# Fitting a nanobody to a DUF2288 protein

How can a binder cover exposed hydrocarbon while satisfying the polar groups around it? This site, on a DUF2288 domain-containing protein from Pseudomonadota, poses that problem where helices meet strands and loops. Leucine, valine and tryptophan lie among charged side chains and backbone groups that are costly to bury without a partner.

Target sequence: MSVDTAGLKGKESMEEEKAKILGETAQIPWKDLQPWFAKGAVVNVSPELNLVDVAYALSIDDKERFERWTDENTVGAVTDAQALEWFDSNASLWAVVVRPWILVQVPAVE

Starting nanobody (VHH): QVQLQESGGGLVQPGGSLRLSCAASGTKGVIKLMGWYRQAPGKERELVASINSQGGTIYAESVEGRFTISRDNVKNTLYLQMNSLKPEDTAMYYCRDLEDRSWGQGTQVTVSS

The predicted pose of the binder on its target:
């Protein structure tokens, strides 16, 4: 089990793991993500959260934090209405893969 | 090979601010992933902030809300704005291309009353 370092080197491992996740994070056109949306694999992350923090929590199976976010409606499945809006506006979203999920987030106003 | 040069360190009082810069050269394009590390006396280097080529960021909990990482892709320059500095922020600060093993020489930040 390769989870053994989280408790002993959690701080160093956490920052390095988040940096790796950040390196895998990119802005992707919503239209390119639609096949995964159709499979129910896309998860929306509210702008009030940091996408990489949520991805990290999911990657270490932090059920308590993920349950809290879903109860607060800050993390959840992409709705049909949201998907249509993103399609019609040609949206590009921050995206990162945490198997079997793709986490997405609307970029902050530039 | 990427060459990195930090600047902007110095001595400040607690509560003060500093802006660090890191000039990158010798690259063939936009560096994918960059970060600031720091090393206090007697401690290991730790990653305090990182930024990807599209502006996504992460921060260590100890600096979140006080430090802001940014970059200028045209100048290939990385920045760290450090506000509300505390004595525990005293360290040698290094910039790094996290995809390459390149380190800069470091710039000293000292926060002392």
């Amino acid at each position: 089990m390769s989870v053994d370092t989280a408790g002993l080197k959690g701080k160093e491992s956490m920052e390095e793991e988040k940096a790796k996740i950040l390196g895998e994070t990119a802005q992707i056109p919503w239209k390119d993500l639609q096949p995964w949306f159709a499979k129910g694999a896309v998860v929306n992350v509210s702008p009030e959260l940091n996408l990489v923090d949520v991805a990290y929590a999911l990657s270490i199976d932090d059920k308590e934090r993920f349950e809290r976010w879903t109860d607060e409606n800050t993390v959840g499945a992409v709705t049909d209405a949201q998907a249509l809006e993103w399609f019609d506006s040609n949206a590009s979203l921050w995206a990162v893969v945490v198997r079997p999920w793709i986490l997405v987030q609307v970029p902050a106003v530039e | 090979q990427v060459q990195l040069q930090e600047s902007g360190g110095g001595l400040v009082q607690p509560g003060g601010s500093l802006r660090l810069s890191c000039a990158a050269s010798g690259t063939k394009g936009v560096i994918k992933l960059m970060g600031w590390y720091r090393q206090a006396p007697g401690k290991e280097r730790e990653l305090v902030a990182s930024i990807n080529s599209q502006g996504g960021t992460i921060y260590a909990e100890s600096v979140e809300g006080r430090f802001t990482i940014s970059r200028d892709n045209v100048k290939n320059t990385l920045y760290l704005q450090m506000n509300s500095l505390k004595p525990e922020d005293t360290a040698m600060y290094y910039c790094r291309d996290l995809e390459d093993r390149s380190w800069g020489q470091g710039t000293q930040v000292t926060v002392s009353s």

Residues are numbered sequentially along each chain, without an antibody numbering scheme. All structures and binding outcomes here are computer predictions, not measurements. Each round makes a swap in the incumbent, the best design so far, and is judged against it.

## Round 1: S50G

What happens when the binder's Ser50, in CDR2, loses its side chain?

Prediction: The swap is computed to be strongly unfavorable. Serine only grazes target Ala19 and Leu22, yet the variant has no reliable pose. Such faint contacts do not explain the loss.

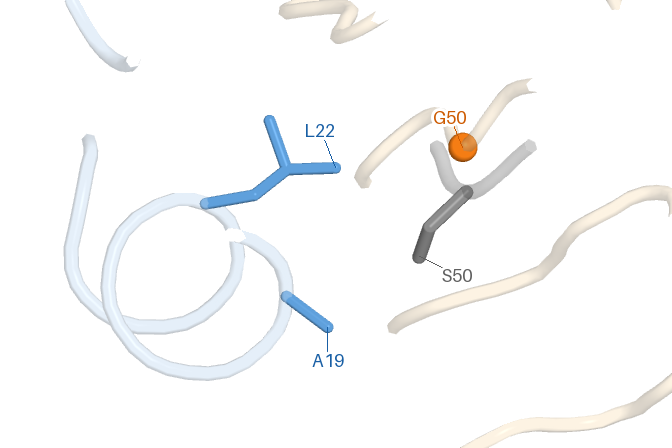
S50G near target Ala19 and Leu22, with the old side chain in gray, the new residue in orange and target residues in blue. The close-ups each come from a single predicted structure, whose polar contacts are dashed; the description keeps to bonds found in a majority of the models.

## Round 2: L33Y

How does tyrosine fare in place of Leu33, in the binder's CDR1?

Prediction: It is computed to be highly unfavorable. Leucine rests against Ala19, Leu22 and Gly23 on a target helix, whereas the tyrosine variant cannot be placed with confidence. The ring may be too bulky here.

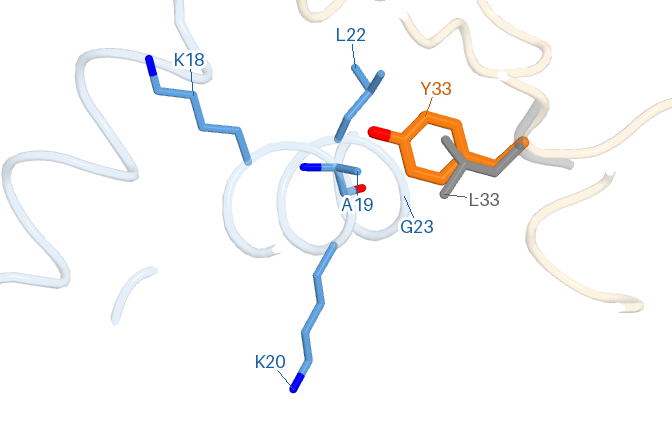
L33Y laid onto the earlier pose, beside target Ala19, Leu22 and Gly23.

## Round 3: Q54A

What does trimming the binder's Gln54, in CDR2, to alanine do?

Prediction: The effect is computed to be very unfavorable. Glutamine lies against target Ala26 and Trp94 and hydrogen-bonds to the backbone of Gln27. No convincing pose remains, plausibly because a methyl group offers neither that reach nor a polar tip.

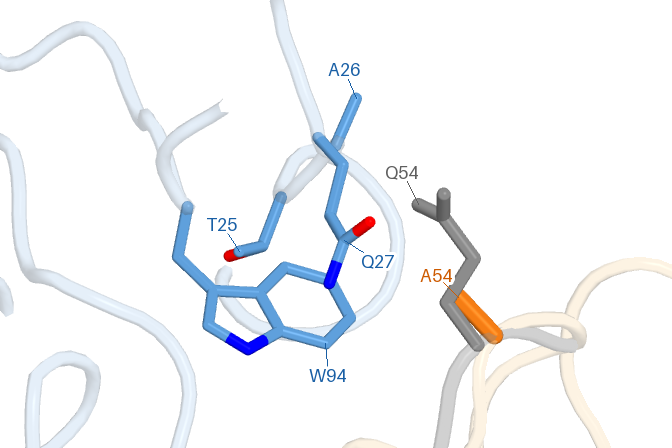
Q54A with target Ala26, Gln27 and Trp94.

## Round 4: N52L

Can leucine replace Asn52 in the binder's CDR2?

Prediction: This swap is computed to be sharply unfavorable. Asparagine touches target Leu22 and hydrogen-bonds to the backbone of Leu22 and Thr25. Leucine's side chain cannot make such bonds, which may be why no dependable pose emerges.

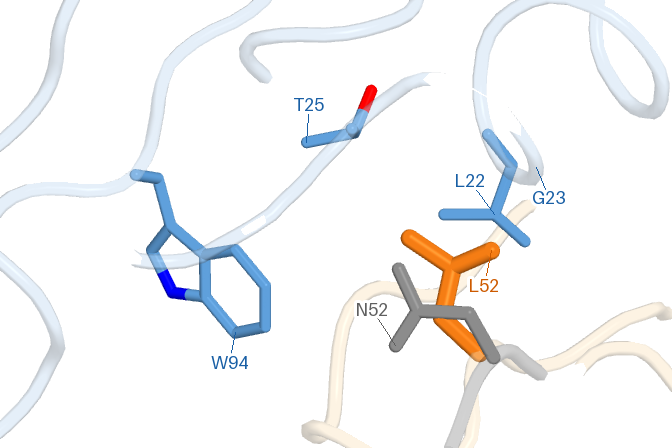
N52L overlaid on the earlier pose, near target Leu22 and Thr25.

## Round 5: L33E

What about glutamate at binder position 33?

Prediction: Glutamate is computed to be strongly unfavorable, and the binder's placement becomes uncertain. Leucine's neighbors, target Ala19, Leu22 and Gly23, offer no countercharge, so a carboxylate would probably shed water with little in return.

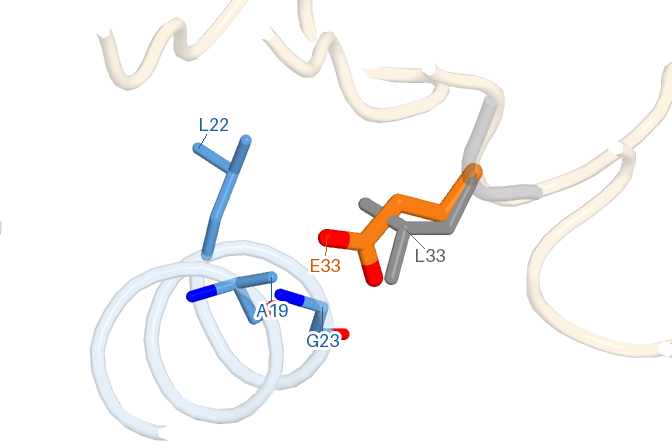
L33E superimposed on the earlier pose, with target Ala19, Leu22 and Gly23.

## Round 6: L33V

What follows from shortening the binder's Leu33 to valine?

Prediction: The swap is computed to be highly favorable, and the variant becomes the incumbent. Valine keeps target Gly23 but gives up Ala19 and Leu22, as does binder Ile58, while framework Tyr37 gains packing against target Glu16.

These mostly lost contacts do not account for the gain. A compact nonpolar group may simply let the helix sit more comfortably.

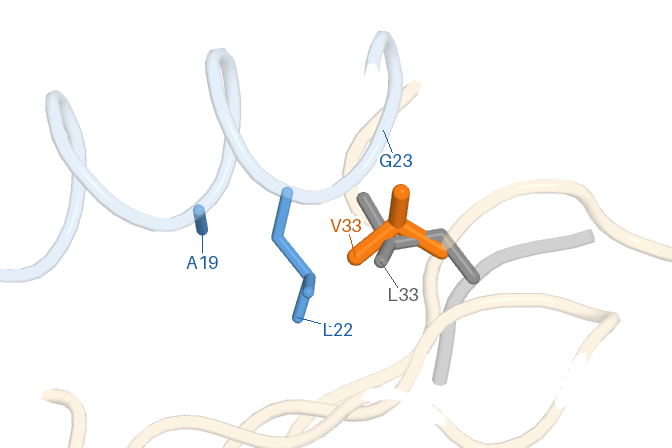
L33V beside target Ala19, Leu22 and Gly23.

## Round 7: G56Y

How does the binder respond when Gly56, in CDR2, becomes tyrosine?

Prediction: Tyrosine is computed to be favorable and is carried forward. Glycine hardly reaches target Leu22 and Trp94. Tyrosine packs against both, along with Asn50, Leu51 and Val52, and hydrogen-bonds to Gln105 and the Leu51 backbone. It seems to cover a hydrophobic patch while satisfying its polar rim.

The pose also shifts. Binder Val33 moves from target Gly23 to Leu22, which binder Ile58 touches again. Binder Glu44 meets target Leu8, and binder Tyr37 lets go of target Glu16.

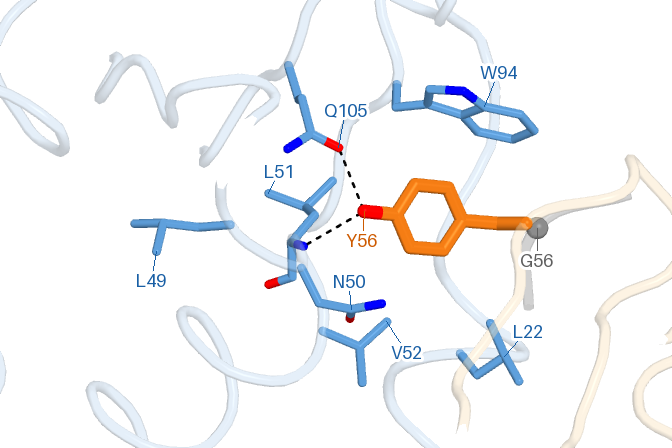
G56Y among target Leu22, Asn50, Leu51, Val52, Trp94 and Gln105.

## Round 8: N52D

Can aspartate stand in for the binder's Asn52?

Prediction: The result is computed to be severely unfavorable, with no trustworthy pose. Aspartate matches asparagine's shape but cannot donate hydrogen bonds from its side chain. This suggests that asparagine donates to the backbone carbonyls of target Leu22 and Thr25, which would repel a carboxylate.

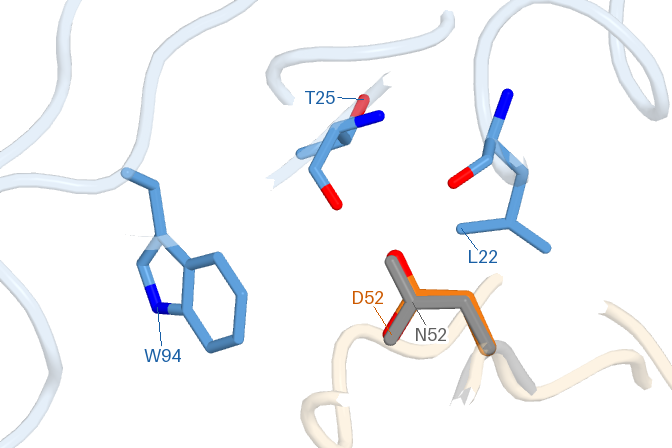
N52D laid onto the earlier pose, next to target Leu22 and Thr25.

## Round 9: Y56H

How does histidine compare with the binder's Tyr56?

Prediction: It is computed to be far less favorable. Histidine keeps target Leu22, Val52 and Trp94 and adds Thr25, but loses the packing with Asn50 and Leu51 and the hydrogen bonds to Leu51 and Gln105. The smaller, more polar ring apparently cannot span the patch.

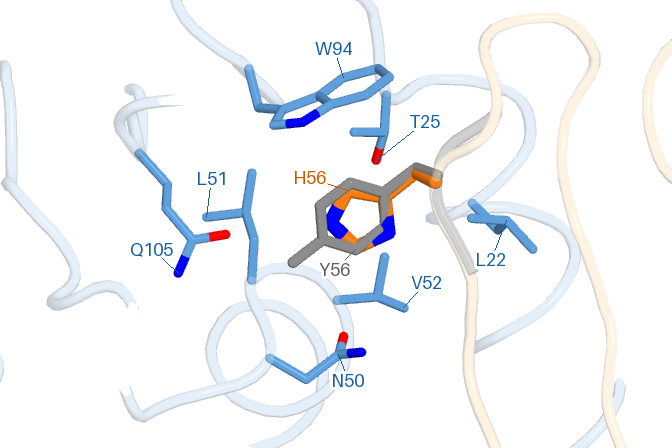
Y56H with target Leu22, Thr25, Leu51, Val52, Trp94 and Gln105.

## Round 10: V33M

What does methionine do in place of the binder's Val33?

Prediction: Methionine is computed to be very unfavorable. It adds target Ala19 and Gly23 to valine's contact with Leu22, and binder Tyr56 picks up target Thr25. These are the helix residues that the original leucine touches, so a longer side chain may crowd the interface even as it adds contacts.

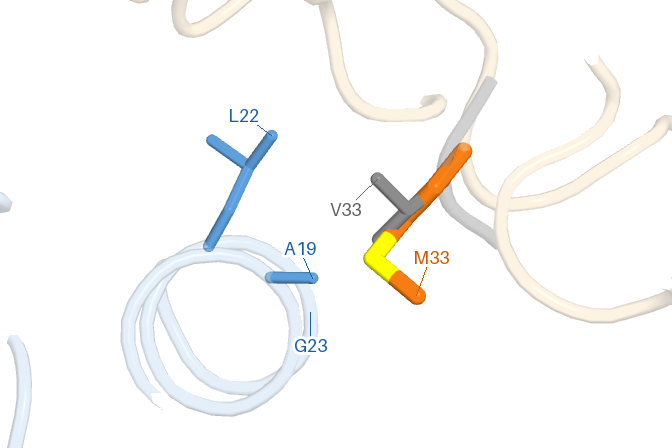
V33M against target Ala19, Leu22 and Gly23.

## Round 11: S50G

How does glycine at binder position 50 fare alongside Val33 and Tyr56?

Prediction: Here it is computed to be favorable, and it joins the incumbent. Serine and glycine both merely brush target Leu22, but the backbone of framework Leu47 gains a hydrogen bond to target Glu15.

The contrast with round 1 shows that context matters. Removing the side chain may allow a closer fit once the pose is otherwise supported, though whether Val33, Tyr56 or both enable this is unresolved.

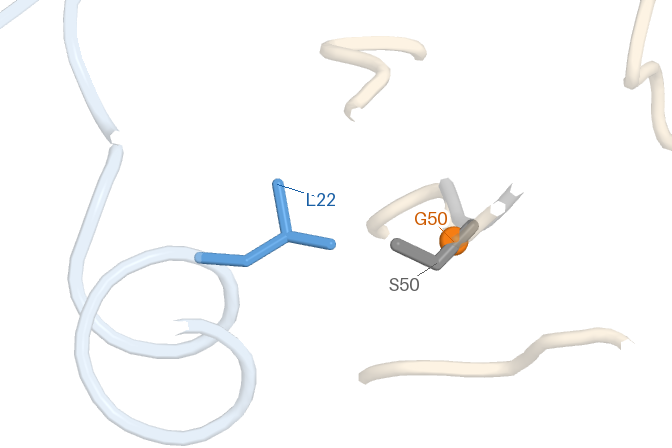
S50G near target Leu22.

## Round 12: Y56L

Can leucine do the job of the binder's Tyr56?

Prediction: The swap is computed to be unfavorable. Leucine keeps target Leu22 and Trp94 and adds Thr25, while binder Lys32 settles against target Gly23. Packing with target Leu51 and Val52 disappears, along with the hydrogen bonds to Leu51 and Gln105. As with histidine, covering part of the patch seems insufficient.

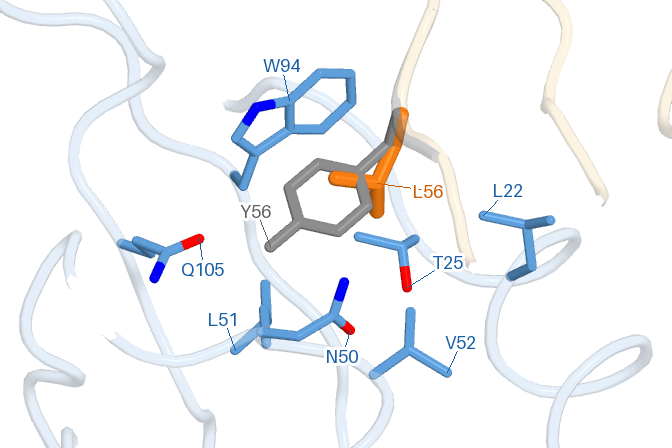
Y56L with target Leu22, Thr25, Leu51, Val52, Trp94 and Gln105.

## Round 13: N52M

What happens with methionine in place of the binder's Asn52?

Prediction: It is computed to be strongly unfavorable. The binder adopts a different pose, with methionine against target Trp36, Val97 and Ile102. Losing the backbone bonds to target Leu22 and Thr25 probably removes an anchor.

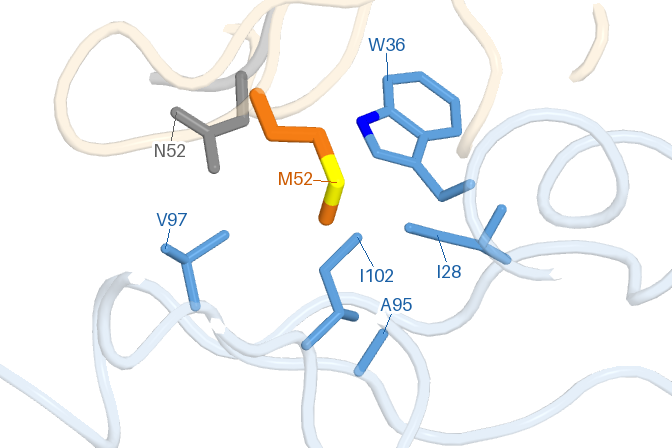
N52M near target Trp36, Val97 and Ile102, with the old binder laid onto the new pose.

## Round 14: I51W

What is the effect of tryptophan at Ile51, in the binder's CDR2?

Prediction: The change is computed to be highly unfavorable. Both residues only skim target Leu22, so the contacts leave this unexplained. Position 51 usually faces into the nanobody, where a large ring could distort CDR2.

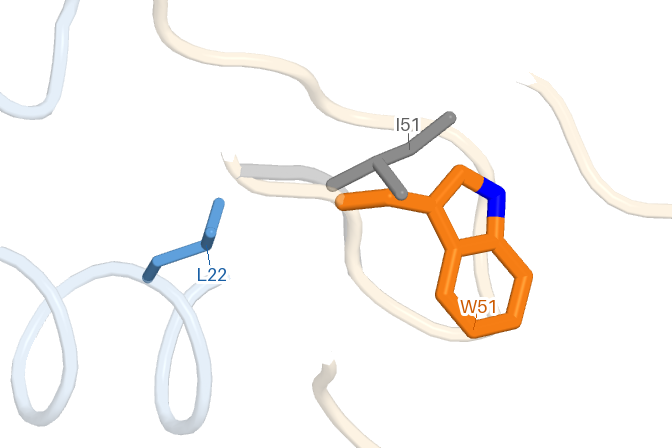
I51W near target Leu22.

## Round 15: N52H

How does histidine serve at binder position 52?

Prediction: Histidine is computed to be sharply unfavorable. It keeps asparagine's Leu22 packing and Thr25 backbone bond on the target and reaches Trp94, but loses the bond to the Leu22 backbone.

Binder Lys32 gains a hydrogen bond to the target's Gly23 backbone, while binder Gln54 leaves target Ala26 and binder Glu46 nears the like-charged target Glu15. The ring appears unable to reproduce the amide's geometry.

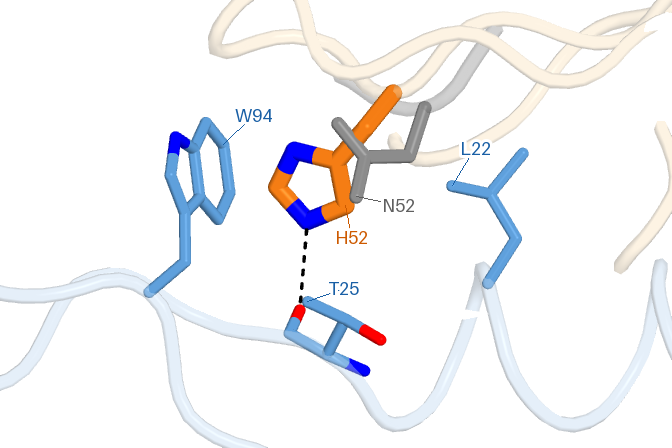
N52H with target Leu22, Thr25 and Trp94.

## Round 16: N52L

How does leucine at binder position 52 fare in the present incumbent?

Prediction: Again it is computed to be very unfavorable. Asparagine's bonds to target Leu22 and Thr25 vanish, and a different pose puts leucine against target Trp36, Val97 and Ile102. The swaps accepted since round 4 do not appear to make the amide dispensable.

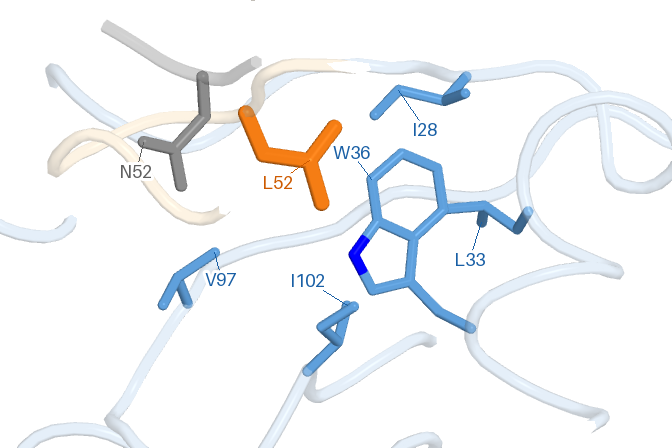
N52L by target Trp36, Val97 and Ile102, with the old binder overlaid on the new pose.

## Round 17: N52W

What if the binder's Asn52 becomes tryptophan?

Prediction: This is computed to be strongly unfavorable. In an altered pose, the ring leaves target Leu22 and Thr25 for Ile28, Trp36, Ala95, Val97 and Ile102. Broad hydrophobic contact there seems a poor trade for well-aimed backbone bonds.

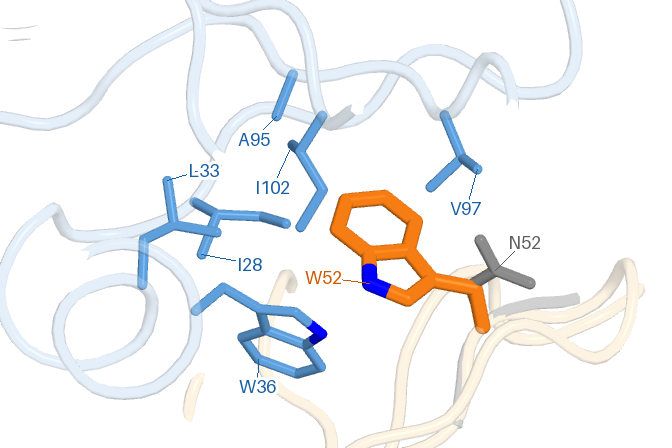
N52W among target Ile28, Trp36, Ala95, Val97 and Ile102, with the old binder laid onto the new pose.

## What this target wants

The best design carries L33V, G56Y and S50G. It is computed to be far more favorable than the start, with a confidently modelled interface.

Final sequence: QVQLQESGGGLVQPGGSLRLSCAASGTKGVIKVMGWYRQAPGKERELVAGINSQGYTIYAESVEGRFTISRDNVKNTLYLQMNSLKPEDTAMYYCRDLEDRSWGQGTQVTVSS

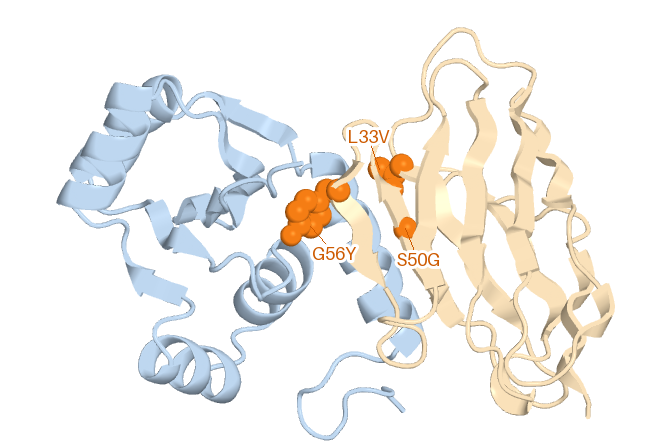
The final complex, with the target in pale blue, the binder in pale orange and the changed side chains as orange spheres.

The predictions favor an interface built around target Leu22 and carried mainly by CDR2. Binder position 52 needs a small, neutral amide to bond with the target's Leu22 and Thr25 backbone. Position 56 suits tyrosine, which covers target Leu22, Leu51, Val52 and Trp94 and bonds to Leu51 and Gln105. Position 54 favors glutamine's length and polar tip, and position 33 a compact hydrophobe such as valine. Glycine at 50 helps only in the context containing Val33 and Tyr56.

Other modelled contacts go untested by swaps. Binder Glu46 forms a salt bridge with target Lys11, binder Leu47 and Thr57 make backbone bonds to target Glu15 and Asn50, and binder Ile58 and Leu98 pack against the helix that carries Leu22.

The predictions argue against long, bulky or acidic side chains at binder position 33, tryptophan at 51, acidic, hydrophobic or ring-bearing replacements at 52, alanine at 54, and shorter substitutes for Tyr56.